# Side-chain replacements in a minibinder against a BURP domain-containing protein

Target, a BURP domain-containing protein from Malus baccata: MEFRFSKMFAFLTLTTLVAMASHAAAVRQPLPQLSYWNSVLPNTPMPKAFSELVHPGAMKGEERYCATSLESLVDFATSELGSNIRIMSTEVERGVNNDVEQTYTITDGVKVLAEDKVVTCHKMSYPFAVFLCHAIEKTRAYMVPMEGADGTKANAVIICHRDTSKFAPNNWGLSQLHLKPGEGPLCHLLSDGHLTWLREKNLDDQYIVSVA

Starting minibinder, 67 residues: MKIVIPAVNIDQLLKVLKKFPDEDDDEVHVILPINDNGKTKYLVATVKYDPDDDDYDLSYEIKKGEI

Co-folded model of the target and the binder:
């Protein structure tokens, strides 16, 4: 082993660590989208629809992230839940024309999918693909099996927020119920095109909630 | 794809809603889309524990799908 080779490795390792630290600090800077807008369009106010994407609000016990790529969507989910995860959505079972609107009856076999933490990604109405993802503690997810009038099977995902104390007072669900934040759990359907990520459990640990 | 729960099946939905509260929950609030004669509306429901009956009482209303 030559002395020059050993010094060269030590130098590269130190230079790499410094470069990584400098790059990490640059990644923590304000969103580059806002800087780009202000540099190109300095006299044009950013519309509220875009400014909310750049500065998403967060509640206590909530991490938020605007994902604009599959990679960033998965990276956020795994950063919050770990690498052993699954994704669920409200959907009609594969192999049927799900453009047909029909009446669905709830069937037996409701499952608890998650009991503590989920990452929910909401599809946003932008000209390009944007998902607003948020990791929420104290949240339960259910899979509710259904059958259509023609025998088509479907699964609805229902999200139950067990702690609403940090919700905005003007939250739509709270407003409809005439409730203040923290006045009990609030459950809602996971809308079409929205996603929930949850930790993969042992299949034997999943349990069925009987309706009878 | 659209999944809608028929208004005629509200009793079946209410049975499912009674299973949502945990043992520590005094009440749970639920908002679900339903189909009423081809129109999408919202079931807004509260499931509340009644200690006198050792059971859950359910109250609900159906609201238009305005946000």
């Amino acid at each position: 082993m030559e002395f020059r080779f050993s010094k060269m490795f030590a130098f590269l390792t130190l230079t790499t660590l410094v470069a990584m630290a400098s790059h990490a600090a640059a990644v923590r800077q304000p969103l580059p989208q806002l800087s780009y807008w202000n540099s190109v369009l300095p006299n044009t106010p950013m519309p509220k629809a875009f400014s909310e994407l750049v500065h998403p609000g967060a509640m206590k016990g909530e991490e938020r992230y605007c994902a604009t790529s599959l990679e960033s969507l998965v990276d956020f989910a795994t950063s919050e839940l770990g690498s052993n995860i699954r994704i669920m959505s409200t959907e009609v079972e594969r192999g049927v024309n799900n453009d047909v609107e029909q009446t669905y009856t709830i069937t037996d076999g409701v499952k608890v999918l998650a009991e503590d933490k989920v990452v929910t990604c909401h599809k946003m109405s932008y000209p390009f693909a944007v998902f607003l993802c948020h990791a929420i503690e104290k949240t339960r997810a259910y899979m509710v099996p259904m059958e259509g009038a023609d025998g088509t099977k479907a699964n609805a995902v229902i999200i139950c927020h067990r702690d609403t104390s940090k919700f905005a007072p003007n939250n739509w669900g709270l407003s409809q119920l005439h409730l203040k934040p923290g006045e009990g759990p609030l459950c809602h359907l996971l809308s079409d095109g929205h996603l929930t990520w949850l930790r993969e459990k042992n299949l034997d640990d999943q349990y069925i909630v009987s309706v009878a | 794809m659209k999944i809608v729960i028929p208004a005629v099946n509200i009793d079946q939905l209410l049975k499912v809603l009674k299973k949502f509260p945990d043992e520590d929950d005094d009440e749970v609030h639920v908002i679900l889309p339903i189909n009423d004669n081809g129109k999408t509306k919202y079931l807004v429901a509260t499931v509340k524990y009644d200690p006198d009956d050792d059971d859950y009482d359910l109250s609900y209303e159906i609201k238009k799908g305005e946000i």

The binder's first strand paired with the target backbone at Pro185 and Cys187, beside Trp172 and Leu177. Its helix lay against target Ile106, Val110 and Tyr142, and its N-terminal loop followed target Tyr104. All replacements were in the binder, and residues numbered above 67 belong to the target.

The structures and binding effects all came from computation, not experiment. Each round modified the parent, the best design up to that point.

## Round 1: p.Gln12Lys, p.Ser59Thr, p.Ile67Gln

Gln12 hydrogen-bonded to the Ile106 backbone, Ile67 touched Trp172, and Ser59 had no stable contact. Predicted binding was essentially unchanged, so the parent stayed. Lys12 reached Val211 and Gln67 only grazed Trp172, suggesting that neither original contact was indispensable.

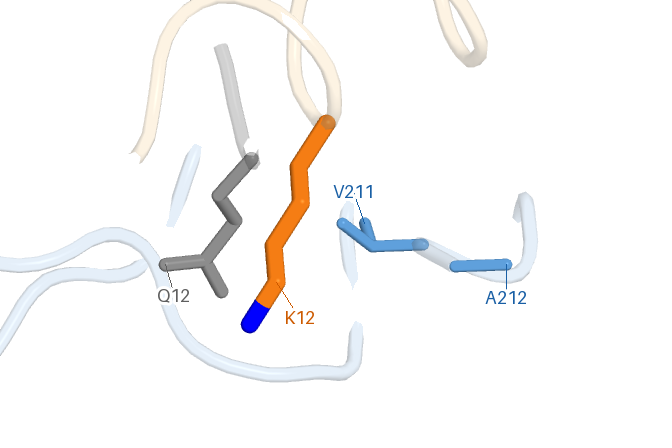
Replacement p.Gln12Lys, with the old side chain gray, the new one orange, and target Val211 and Ala212 blue. Here and below, any dashes link polar atoms that lie close in one sampled model; a bond that most other predictions lack is treated as absent in the text.

## Round 2: p.Ile31Val, p.Leu32Val, p.Tyr42Asn

Ile31 nestled among Trp172, Gly173, Leu177 and Leu186, Leu32 met Ile158 and Leu189, and Tyr42 touched Trp172. The variant was predicted to bind more weakly. It could not be placed reliably, but the smaller side chains may have covered this hydrophobic surface less well.

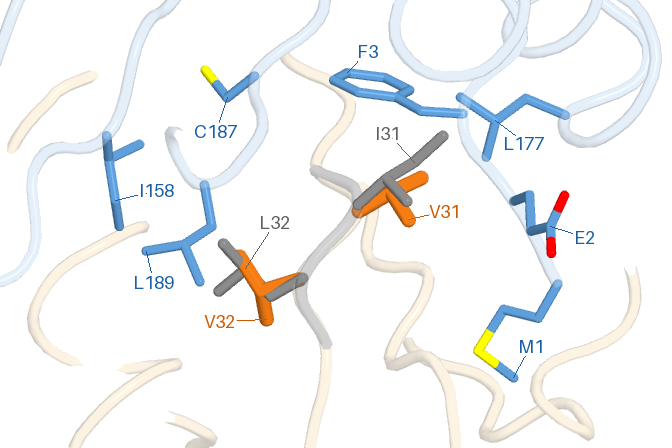
Replacements p.Ile31Val and p.Leu32Val, with target Ile158, Leu177, Cys187 and Leu189.

## Round 3: p.Met1Leu, p.Asp22Val, p.Lys63Met

Met1 touched Glu91, Val92 and Asn98, Asp22 formed salt bridges with Arg140 and Arg162, and Lys63 hydrogen-bonded to the Gln176 backbone. The predicted effect was negative. The pose was uncertain, although the loss of both charged groups offered a plausible cause.

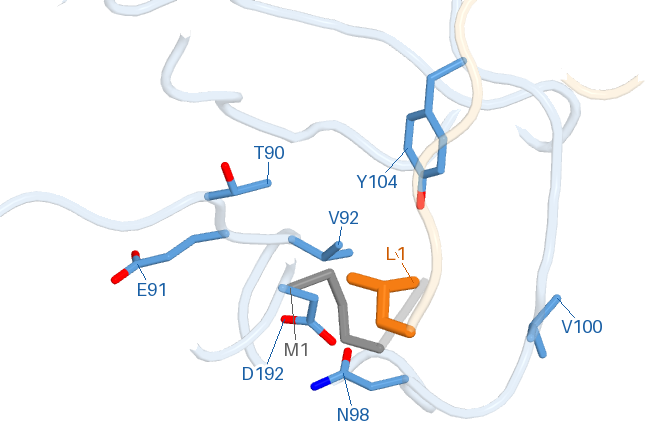
Replacement p.Met1Leu, with target Glu91, Val92 and Asn98.

## Round 4: p.Ile31Lys, p.Lys63Arg, p.Glu66Pro

Ile31 lay between Trp172 and Leu177, Lys63 contacted Gln176, and the Glu66 backbone hydrogen-bonded to Trp172. These replacements were predicted to impair binding. No dependable pose emerged; a charge in the nonpolar site of Ile31 was probably unfavorable.

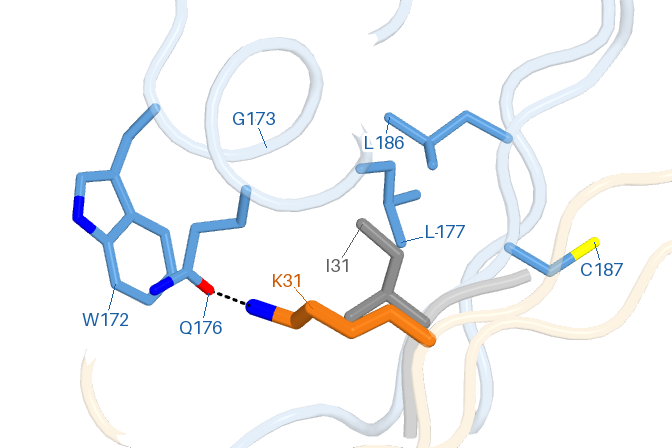
Replacement p.Ile31Lys, with target Trp172, Leu177 and Leu186.

## Round 5: p.Leu13Phe, p.Asp25Gly, p.Tyr42Glu

Helical Leu13 rested on Ile106, loop residue Asp25 on Pro185, and Tyr42 on Trp172. The variant was inferior by the score. Its contacts were unresolved, but glutamate, like asparagine earlier, may have been too polar a partner for the tryptophan.

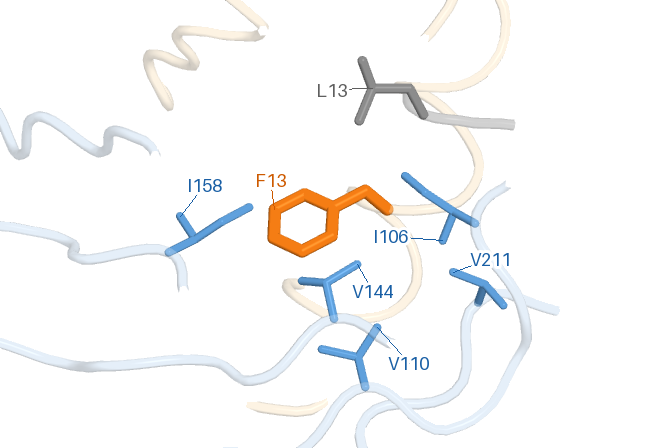
Replacement p.Leu13Phe overlaid on the parent's pose, with target Ile106, Val144 and Ile158.

## Round 6: p.Ile5Val, p.Ile10Lys, p.Asp22Glu

Ile5 touched Met146, helical Ile10 had no lasting contact, and Asp22 paired with Arg140 and Arg162. The variant was predicted to bind far more tightly and became the parent.

Glu22 kept both salt bridges and now lay against both arginines, perhaps because its extra methylene gave the loop more reach. Val5 met Ile106, while Lys10 stayed clear of the target. Elsewhere, Pro6 touched Thr105, Lys15 paired with Asp108, and Asn35 hydrogen-bonded to Thr103. No single replacement could be credited.

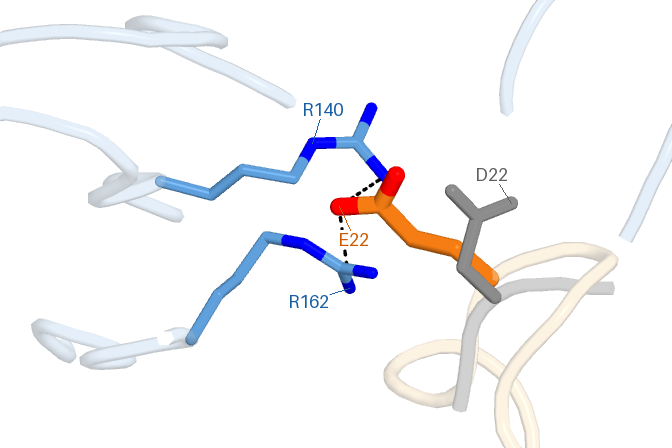
Replacement p.Asp22Glu, with target Arg140 and Arg162.

## Round 7: p.Asp25Glu

In the new parent, Asp25 formed a salt bridge with Arg162. The predicted effect was neutral, and aspartate was retained. Glu25 paired with Arg140 and touched Pro185, apparently an even trade, although Asn35 lost its hydrogen bond.

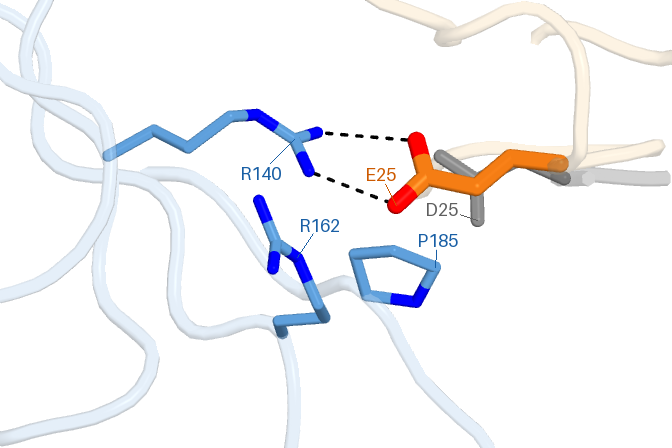
Replacement p.Asp25Glu, with target Arg140, Arg162 and Pro185.

## Round 8: p.Ile3Phe, p.Phe20Tyr, p.Asn35Ser

Ile3 touched Met146, Phe20 sat against Tyr142, Val144 and Ile158, and Asn35 bonded to Thr103. The combination was predicted to destabilize the complex greatly. Without a trustworthy pose, crowding at position 3 or a buried hydroxyl at position 20 remained conjectures.

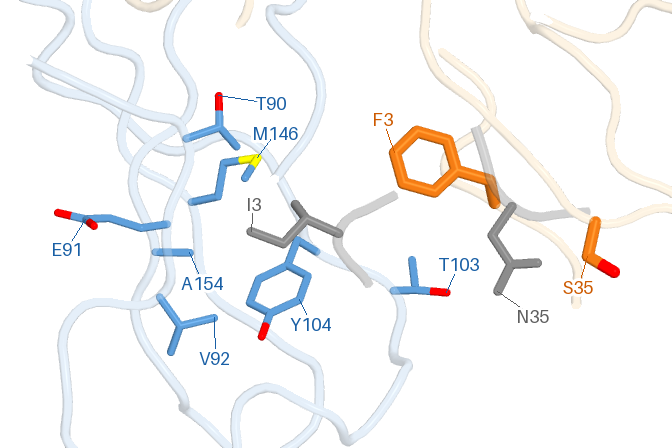
Replacements p.Ile3Phe and p.Asn35Ser overlaid on the parent's pose, with target Thr103, Tyr104 and Met146.

## Round 9: p.Ala45Gly

Ala45, in the second strand, only brushed Leu177. Removing its methyl group was predicted to improve binding, and the replacement was carried forward. Gly45 remained marginal, but the packing against Cys187 passed from Val30 to Phe20. The binder may have settled differently, since the local contacts did not explain the gain.

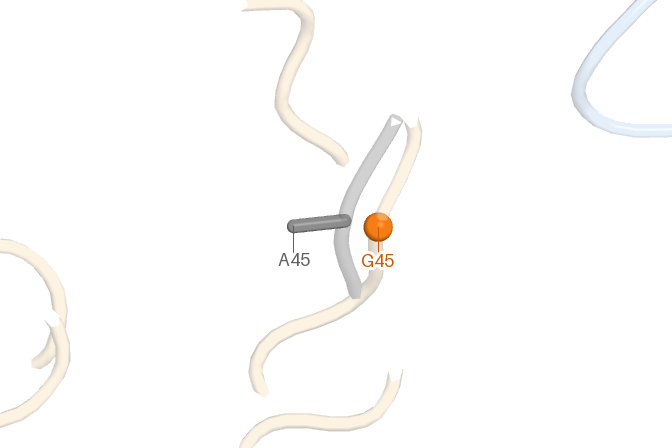
Replacement p.Ala45Gly, with no target residue near enough to draw.

## Round 10: p.Val4Lys, p.Lys18Ser, p.Asn35Asp

Val4 and Lys18 had no persistent contacts in this parent, while Asn35 bonded to Thr103. Weaker binding was predicted. Asp35 kept that bond, and Lys4 added contacts with Glu101 and Gln102, leaving the decline unexplained.

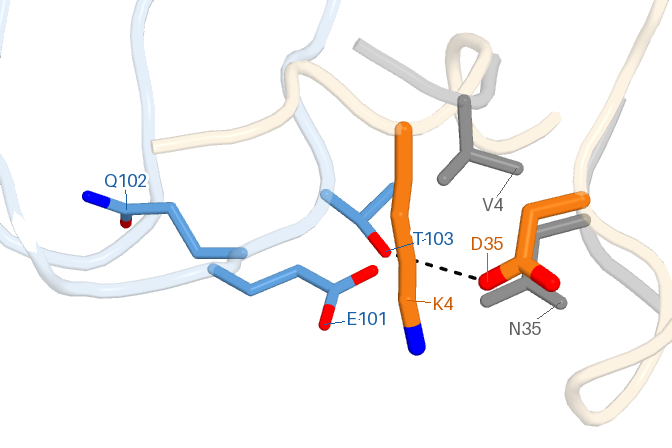
Replacements p.Val4Lys and p.Asn35Asp, with target Glu101, Gln102 and Thr103.

## Round 11: p.Val4Tyr, p.Val30Tyr, p.Lys63Thr

Val4 lacked a steady partner, Val30 skimmed Leu186 and Cys187, and Lys63 touched Gln176. By the score, the variant was far inferior. Tyr4 hydrogen-bonded to Glu101, Tyr30 met Cys187, and Thr63 bonded to Gln176. However, Glu22 lost its packing against both arginines and its Arg162 salt bridge, which may have outweighed those additions.

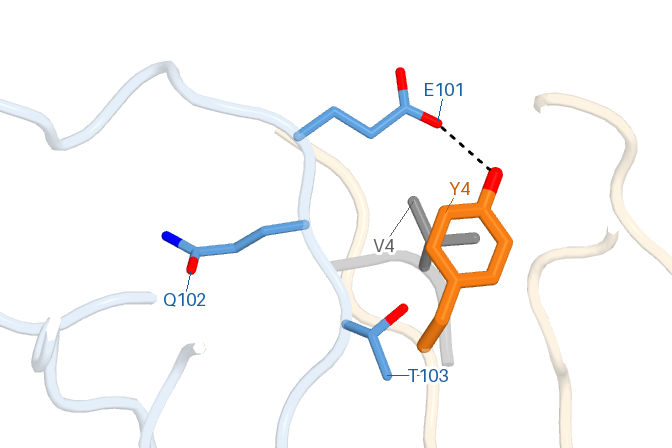
Replacement p.Val4Tyr, with target Glu101, Gln102 and Thr103.

## Round 12: p.Val4Lys

The unengaged loop residue Val4 was now replaced alone. The change was predicted to impair binding. Lys4 formed a salt bridge with Glu101 and a backbone bond with Tyr104, so the contacts gave no clear cause. Exposed ion pairs often fail to repay the cost of shedding water, which may have applied here.

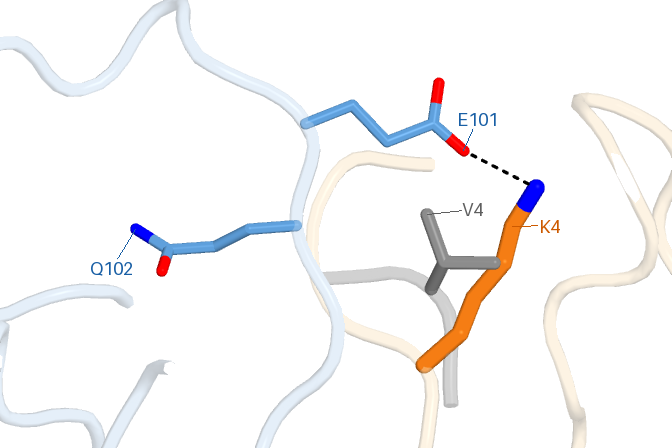
Replacement p.Val4Lys, with target Glu101 and Gln102.

## Round 13: p.Met1Asn, p.Lys19Phe, p.Ile31Phe

Met1 touched Glu91 and Val92, Lys19 paired with Asp108 beside Val110, and Ile31 contacted Trp172, Gly173 and Leu186. The predicted effect was strongly negative. Asn1 disengaged, Phe19 moved to the target's C-terminal residues, and Phe31 kept its backbone bond but lost Leu186. Any of these changes could have contributed.

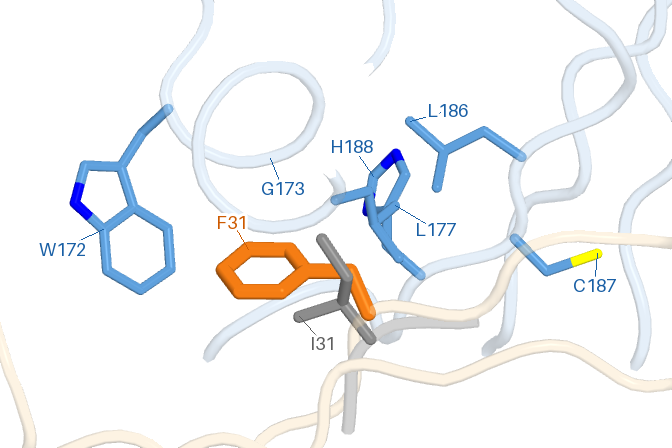
Replacement p.Ile31Phe, with target Trp172, Gly173, Leu186 and Cys187.

## Round 14: p.Val44Leu

Val44, in the second strand, lay against Gln176 and Leu177. The variant was comparable by the score and was not adopted. Leu44 touched only Gln176, and His29 lost Leu177 and Leu186, so the added bulk apparently brought no better packing.

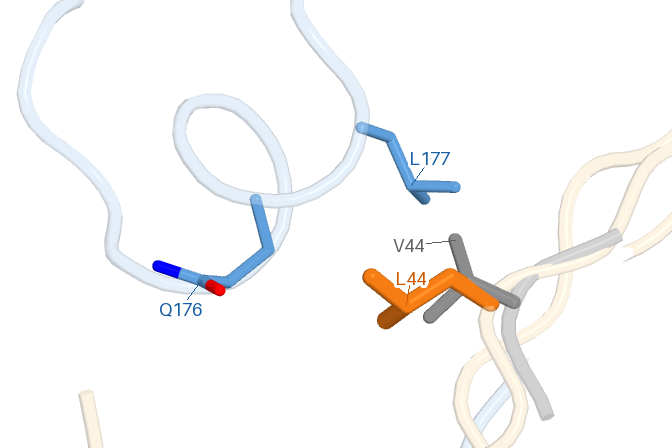
Replacement p.Val44Leu, with target Gln176 and Leu177.

## Round 15: p.Val5Gln, p.Val16Ile, p.Asp25Glu

Val5 grazed Thr103 and Tyr104, Val16 touched Ile106 and Val110, and Asp25 paired with Arg162. The variant was predicted to bind much more weakly. Gln5 met Thr103, Ile16 exchanged Ile106 for Val144, and Glu25 disengaged; Ile3 also lost Met146, and Lys19 lost Asp108. Because p.Asp25Glu alone had been neutral, the other two replacements were likelier causes.

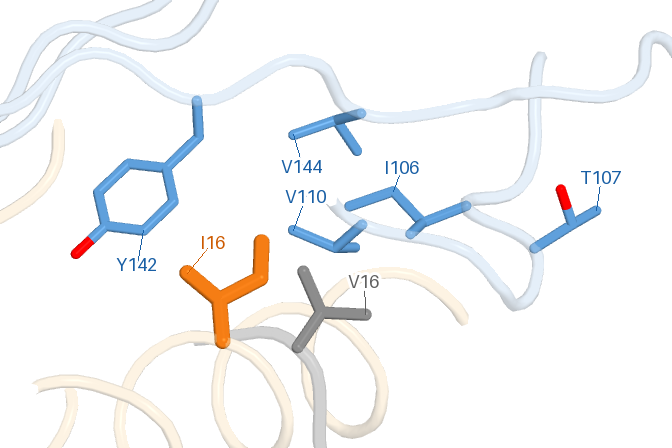
Replacement p.Val16Ile, with target Ile106, Val110 and Val144.

## Round 16: p.Phe20Leu, p.Glu22Lys, p.His29Ala

Phe20 sat among Tyr142, Val144, Ile158, Cys160 and Cys187, Glu22 bridged the arginines, and His29 touched Leu177, Leu179, Gly184 and Leu186. Severe destabilization of the complex was predicted. The binder shifted: Leu20 reached only Ile106 and Val144, Lys22 had no stable partner, and Ala29 kept its backbone bonds with less packing. Charge repulsion and lost hydrophobic contact probably both mattered.

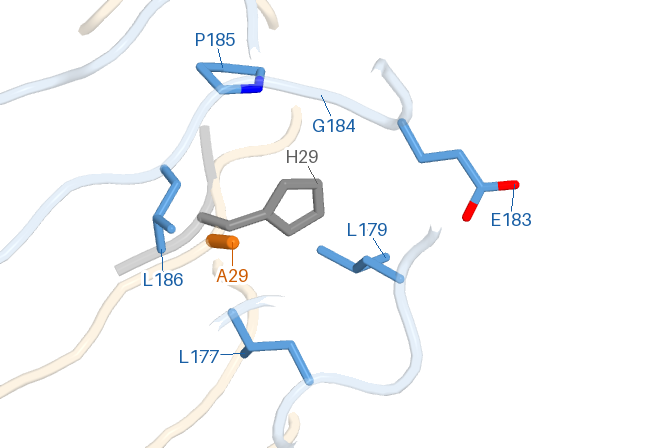
Replacement p.His29Ala, with target Leu177, Leu179, Gly184 and Leu186.

## Round 17: p.Pro6Lys, p.Tyr42Leu, p.Ile67Leu

Pro6 lightly brushed Thr103 through Thr105, Tyr42 touched Trp172, and Ile67 had no consistent contact. The set was predicted to stabilize the complex and was kept.

Lys6 made a backbone hydrogen bond with Tyr104, plausibly through the amide hydrogen that proline lacks. Both leucines met Trp172, Leu67 also reached Leu189, and Ile31 gained a backbone bond with Leu189. Backbone pairing and nonpolar packing may each have helped, but their effects were not separated.

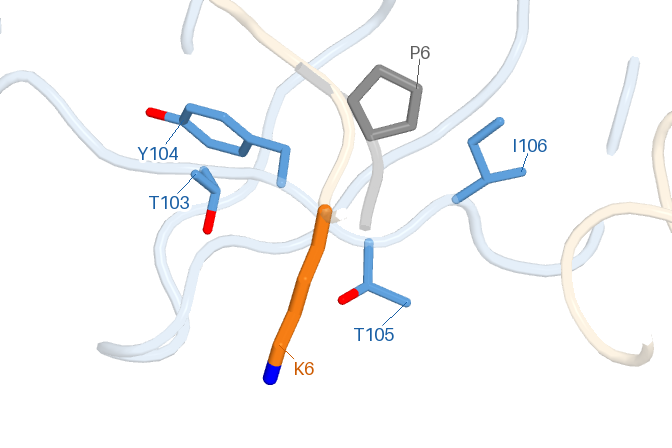
Replacement p.Pro6Lys, with target Thr103, Tyr104 and Thr105.

## The resulting design

The best design carried p.Ile5Val, p.Pro6Lys, p.Ile10Lys, p.Asp22Glu, p.Tyr42Leu, p.Ala45Gly and p.Ile67Leu. Its interface was modelled with confidence, and it was predicted to bind far more tightly than the starting minibinder.

Final sequence: MKIVVKAVNKDQLLKVLKKFPEEDDDEVHVILPINDNGKTKLLVGTVKYDPDDDDYDLSYEIKKGEL

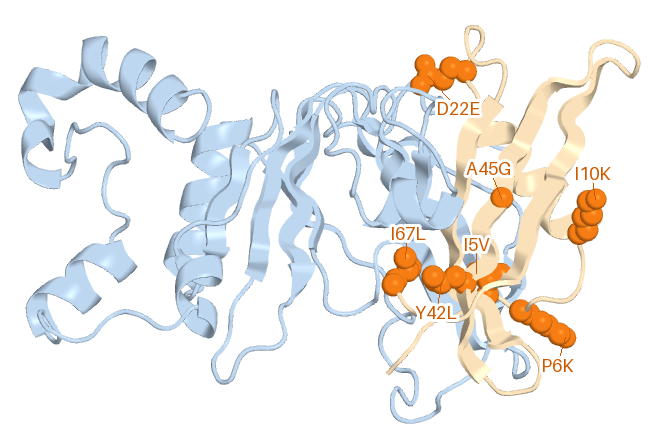
The final complex, with the target pale blue, the binder pale orange, and side chains that differ from the start as orange spheres.

## What the target wants from a binder

The predictions favored backbone pairing at two edges: binder positions 4 and 6 with target Tyr104, and positions 29 and 31 with target Pro185, Cys187 and Leu189. The preferred designs placed phenylalanine at 20 against Tyr142 and Ile158, glutamate at 22 beside Arg140 and Arg162, and histidine at 29 against Leu179. Isoleucine at 31 and leucines at 42 and 67 surrounded Trp172, valines at 5 and 16 covered Ile106, and isoleucine at 3 met Met146.

Most of these preferences were inferred from combined replacements. The benefit of glycine at 45 and the cost of lysine at 4 were each isolated. Less directly, the predictions argued against removing the acid at 22, changing Phe20 or Ile31, and putting asparagine or glutamate at 42.